Side-chain swaps in a nanobody against a bacterial HEAT repeat protein

The target was a bacterial HEAT repeat domain-containing protein, possibly just one domain of it: MNTELAIQFLENHQPMPSDEDLSEKLIQTYDEIRRHFLKVPDKRCISLFLNSFGNIDGFGVYQLVEDVILQFQKEDVIPILIKTLKSDYYSVRYWCAMISANYPSLELLSTLKNLLYEDDFDIKAASLTSLSMYKFEETVEILKKYIEYEIDEELNADAKNILLTFK

The starting nanobody was: EVQLVESGGGLVQAGGSLRLSCAASGSISSALTMGWYRQAPGKQRVVVASITSGGSAIYSNSVKGRFTISRDNAKNTVYLQMNSLKPEDTAVYYCWLLTEDSVWYWGQGTQVTVSS

The site centered on a target loop running from Ile56 to Gly60. Helices around it supplied acidic residues such as Glu20 and Asp31, the basic Arg35, and the nonpolar Ile27, Leu64 and Trp95. The nanobody met this surface with all three CDR loops and part of its framework. Numbering runs sequentially along each chain and follows no antibody scheme.

Every structure and binding effect here was a model's prediction, and none was measured. Each mutant carried one swap and was compared with the working design, the best one up to that point.

1. The first mutant changed Trp104 to Thr in the nanobody's CDR3. The tryptophan had lain against target Ile27, Gln28, Phe59 and Val61 and hydrogen-bonded to the Phe59 backbone. Predicted binding was greatly reduced, and the swap was dropped. The model could not place this mutant reliably, probably because threonine was too small to cover the patch that the ring had filled.

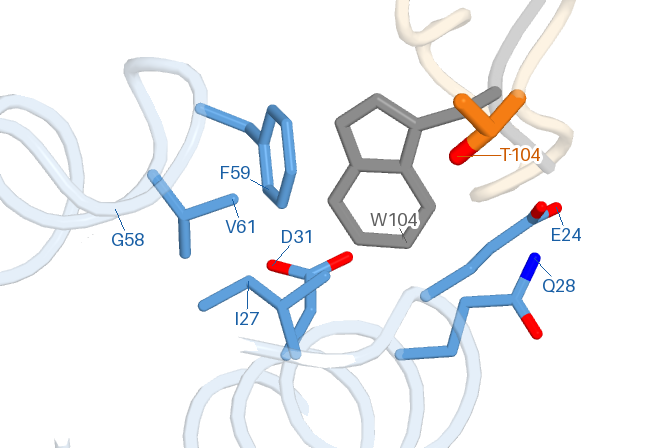
Trp104 to Thr near target Ile27, Gln28, Phe59 and Val61, with the old side chain gray, the new one orange and target residues blue. In every panel, a dashed line is a polar contact in that particular model; the text counts only contacts that most of the models share.

2. Also in CDR3 came Glu100 to Ile, at a residue whose backbone had hydrogen-bonded to target Arg35. This improved predicted binding, and the mutant became the working design. Isoleucine made no lasting contact itself, but nanobody Thr33 and Arg45 gained hydrogen bonds to the backbones of target Phe59 and Asp19, and Tyr37 met Phe59. Some other contacts disappeared. Removing a negative charge near an acidic surface may have helped, though the contacts did not settle the cause.

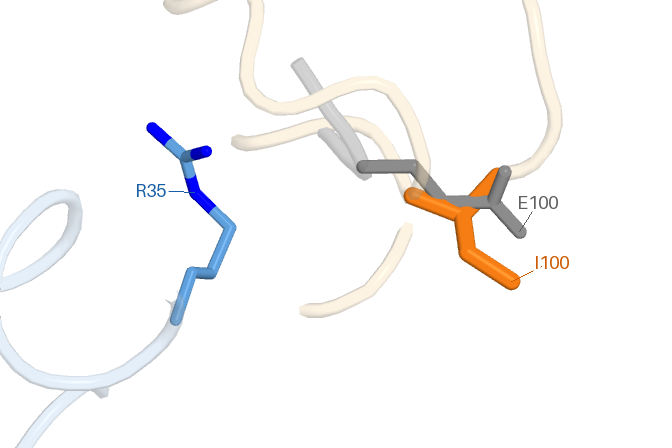
Glu100 to Ile, shown with target Arg35.

3. In CDR1, the swap was Thr33 to Val. The threonine had hydrogen-bonded to the backbone of target Phe59 and touched Gly60 and Leu64. Predicted binding was reduced, so threonine stayed. Valine kept only the Gly60 contact, while other contacts shifted in both directions. It has nearly the same shape as threonine but no hydroxyl, which suggested that a polar group suited this spot beside the target's loop.

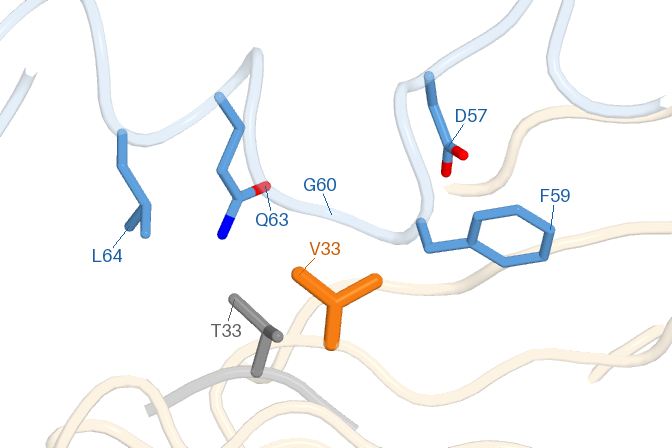
Thr33 to Val beside target Phe59, Gly60 and Leu64.

4. Ser56 to Tyr altered a CDR2 residue that had only grazed target Gln63. Predicted binding was essentially unchanged, and the swap was not kept. The tyrosine rested against target Gln63 and Met98, but contacts at the rim of an interface, where side chains stay partly exposed to water, may add little.

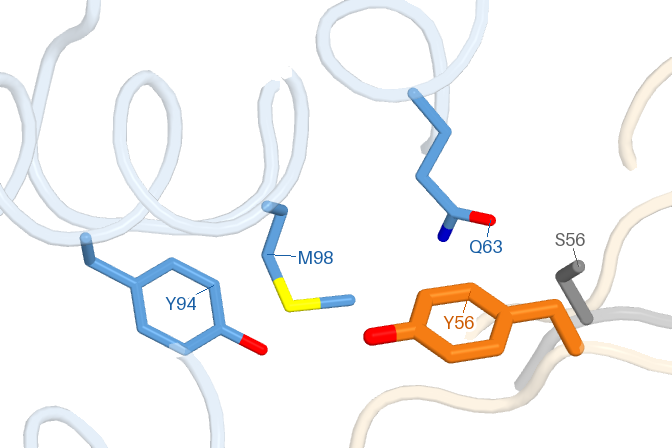
Ser56 to Tyr with target Gln63, Tyr94 and Met98.

5. Back in CDR3, Ser102 to Met replaced a residue that had sat against target Arg35 and hydrogen-bonded to it. A large reduction in predicted binding followed, and serine was retained. No dependable bound arrangement emerged. Methionine is longer and lacks the hydroxyl, so it was probably a poor match for this charged stretch of helix.

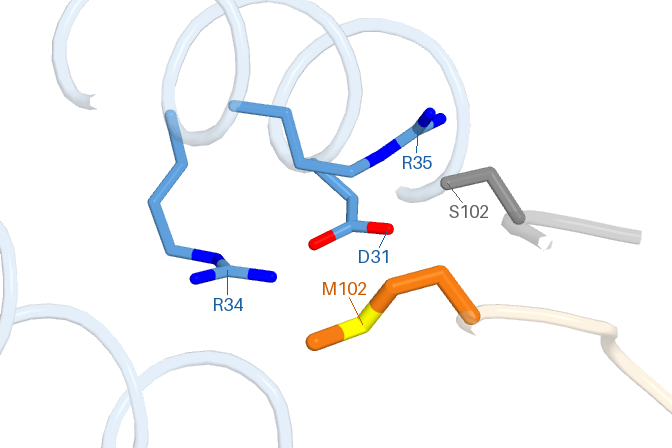
Ser102 to Met near target Asp31, Arg34 and Arg35.

6. Ser56 to Thr returned to the CDR2 serine and its faint contact with target Gln63. Predicted binding stayed about level, leaving the working design as it was. Threonine made fuller contact with Gln63. Since neither a ring nor an extra methyl group had mattered, this position appeared tolerant.

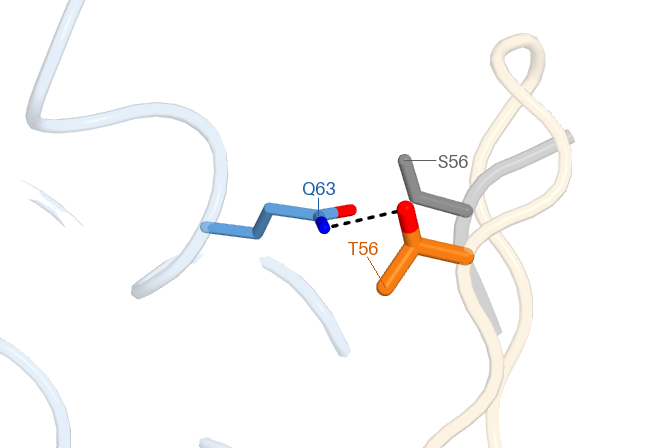
Ser56 to Thr next to target Gln63.

7. The next mutant carried Trp104 to Tyr. In the working design, this CDR3 tryptophan covered target Ile27, Gln28, Phe59 and Val61. Predicted binding improved, and Tyr104 was carried forward alongside Ile100.

   The tyrosine kept the first three contacts and hydrogen-bonded to the backbones of target Gly58 and Phe59. Nanobody Leu98 now reached target Val61 and Asp31, and Trp96 regained Gly60, although Thr33 lost its hydrogen bond. Unlike threonine, tyrosine probably preserved enough aromatic surface while bringing a hydroxyl within reach of the loop backbone.

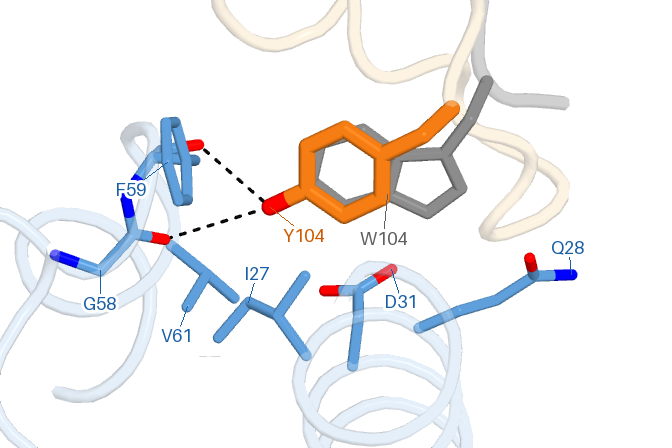
Trp104 to Tyr among target Ile27, Gln28, Gly58, Phe59 and Val61.

8. Thr33 to Val was tried again in the new background, where the CDR1 threonine touched target Gly60 and Leu64 without a hydrogen bond. Predicted binding was sharply reduced, and the swap was discarded. Valine kept both contacts, but nanobody Val47, Trp96 and Ser102 lost theirs with target Asp57, Gly60 and Glu32, respectively. A missing hydrogen bond could therefore not account for both valine results, and the local contacts left this one unexplained.

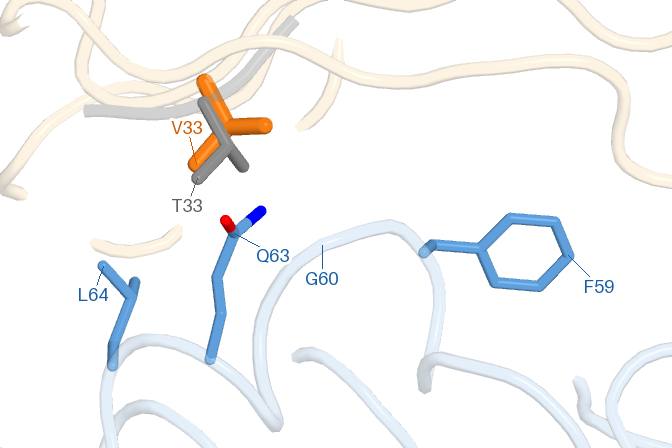
Thr33 to Val with target Phe59, Gly60, Gln63 and Leu64.

9. Thr33 to Pro changed the same residue, still lying against target Gly60 and Leu64. Here too predicted binding was greatly reduced, so Thr33 remained. The mutant had no trustworthy position on the target. Proline shares valine's lack of a hydroxyl, and it also removes the backbone NH and restricts the chain, which may have distorted the end of CDR1.

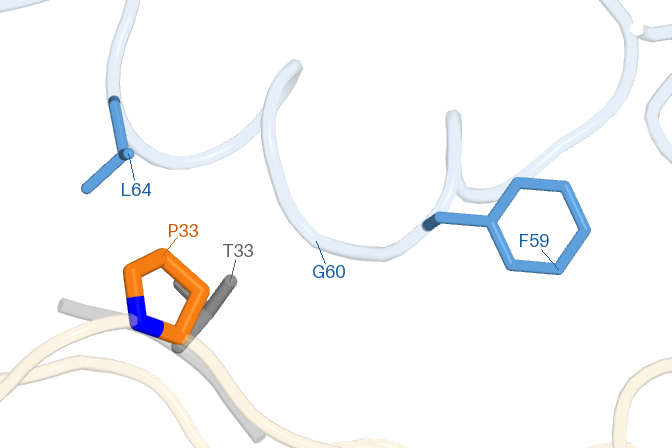
Thr33 to Pro, laid onto the earlier design's pose, near target Phe59, Gly60 and Leu64.

10. In CDR2, Thr52 to Ile replaced a residue resting on target Gln63. The swap strongly reduced predicted binding and was set aside. Isoleucine still touched Gln63, and nanobody Tyr104 picked up target Glu24, but Trp96 lost Gly60 and Leu98 lost both Asp31 and Val61. The larger side chain may have nudged the nanobody out of its close fit.

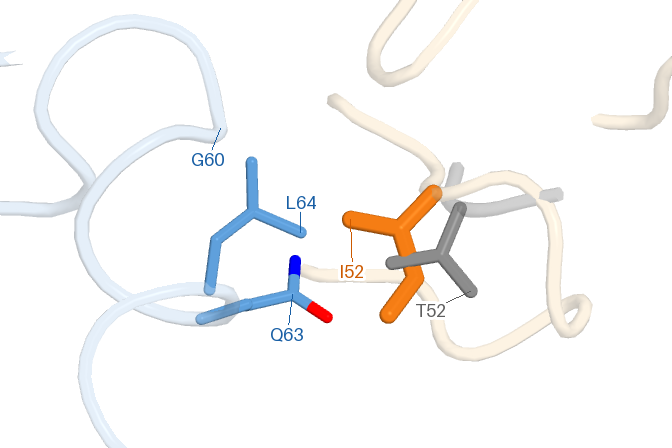
Thr52 to Ile beside target Gly60, Gln63 and Leu64.

11. Leu98 to Tyr changed a CDR3 residue in contact with target Asp31 and Val61. With it, predicted binding was reduced, and leucine was kept. Tyrosine held both contacts and added a hydrogen bond to Asp31, and Tyr104 again reached target Glu24. However, nanobody Ser102 lost its own bond to Asp31, Leu32 left target Leu64, and Tyr37 left Phe59. The ring seemed to gain its bond at the expense of the surrounding fit.

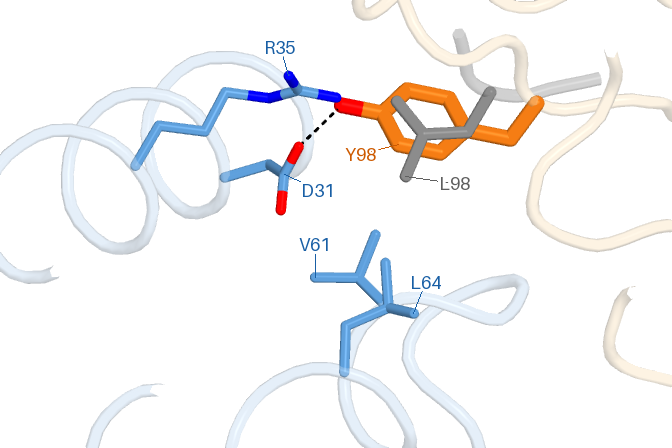
Leu98 to Tyr with target Asp31, Arg35, Val61 and Leu64.

12. Ile58 to Arg altered a CDR2 residue that had leaned on target Gln63 and Trp95. Predicted binding was improved, and Arg58 joined the working design. Arginine gave up Gln63 but lay along target Ile56, Asp57, Tyr94 and Trp95, forming a salt bridge with Asp57. It probably suited this corner because its long chain could rest on nonpolar and aromatic surfaces while its positive tip paired with the acid.

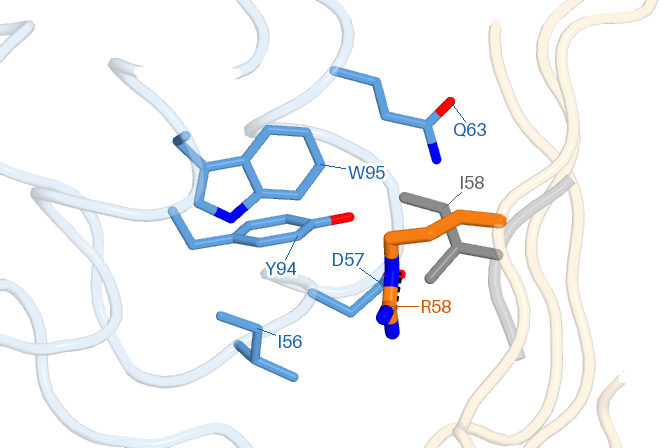
Ile58 to Arg among target Ile56, Asp57, Gln63, Tyr94 and Trp95.

13. Arg58 to Val then replaced that arginine, with its salt bridge to target Asp57 and its contacts with Ile56, Tyr94 and Trp95. The result was a large reduction in predicted binding, and arginine stayed. Valine reached only Gln63. Together with the isoleucine comparison, this suggested a need for length and positive charge, though the two were never tested separately.

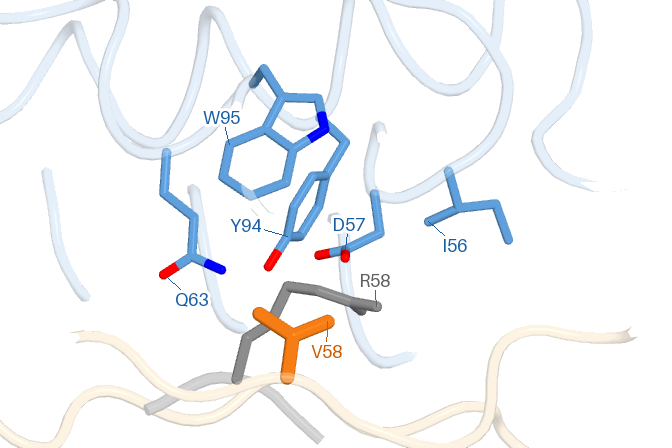
Arg58 to Val among target Ile56, Asp57, Gln63, Tyr94 and Trp95.

14. In CDR1, Leu32 to Asp swapped a residue that had nestled against target Leu64. Predicted binding was much reduced, so leucine remained. The model settled on no clear complex. Aspartate probably forfeited the hydrophobic contact and put a charge where it would be costly to shield from water.

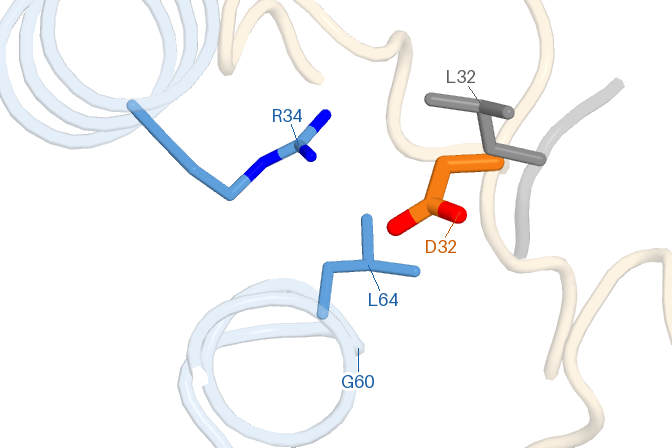
Leu32 to Asp, laid onto the earlier design's pose, near target Arg34, Gly60 and Leu64.

15. Thr52 to Tyr revisited the CDR2 threonine resting on target Gln63. This greatly reduced predicted binding, and the swap was not adopted. The mutant could not be positioned with confidence. Both replacements tried here were larger than threonine, so limited room was a plausible shared cause.

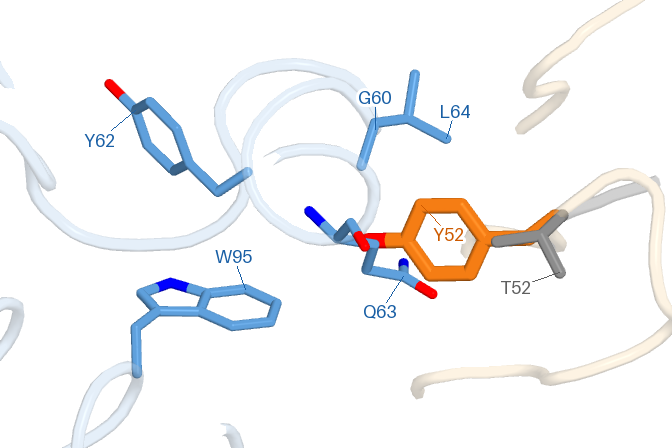
Thr52 to Tyr, laid onto the earlier design's pose, near target Gly60, Tyr62, Gln63, Leu64 and Trp95.

The best design overall came from mutant 12 and combined Glu100 to Ile, Trp104 to Tyr and Ile58 to Arg. Its predicted binding was greatly improved over the start, and its interface was modelled with confidence.

Its sequence was: EVQLVESGGGLVQAGGSLRLSCAASGSISSALTMGWYRQAPGKQRVVVASITSGGSARYSNSVKGRFTISRDNAKNTVYLQMNSLKPEDTAVYYCWLLTIDSVYYWGQGTQVTVSS

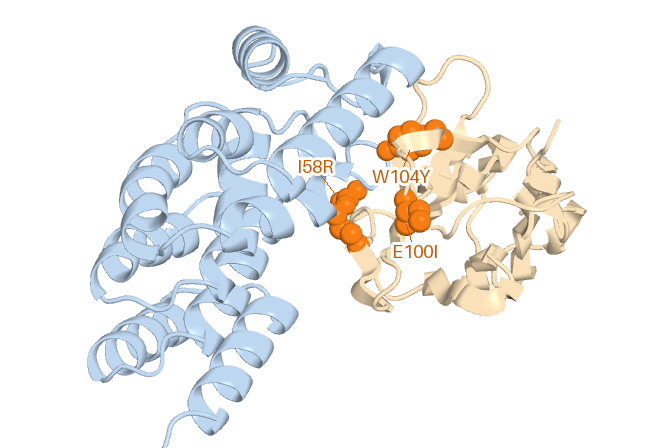
The whole final complex, with the target pale blue, the nanobody pale orange and the side chains that differ from the start as orange spheres.

Against this target, the predictions favored a binder that surrounded the Ile56 to Gly60 loop. Nanobody position 104 needed an aromatic ring over target Ile27, Gln28 and Phe59, preferably tyrosine, which also bonded to the loop backbone. Position 58 did best with a long, positive side chain reaching target Asp57, Tyr94 and Trp95. Nanobody Tyr37, Arg45, Val47, Trp96 and Trp106 also enclosed target Phe59, although they were never varied.

Around this core, the predictions favored nanobody Leu32 against target Leu64, Leu98 against Val61, and the small, polar Ser102 beside Asp31 and Arg35. Threonine was preferred at 33 and 52, and isoleucine over glutamate at 100, while position 56 accepted both alternatives tried. They disfavored short side chains at 58 and 104, added bulk at 52, 98 and 102, valine or proline at 33, and a negative charge at 32. An added contact was not enough on its own, as Tyr56 and Tyr98 showed, so each swap had to be judged across the whole interface.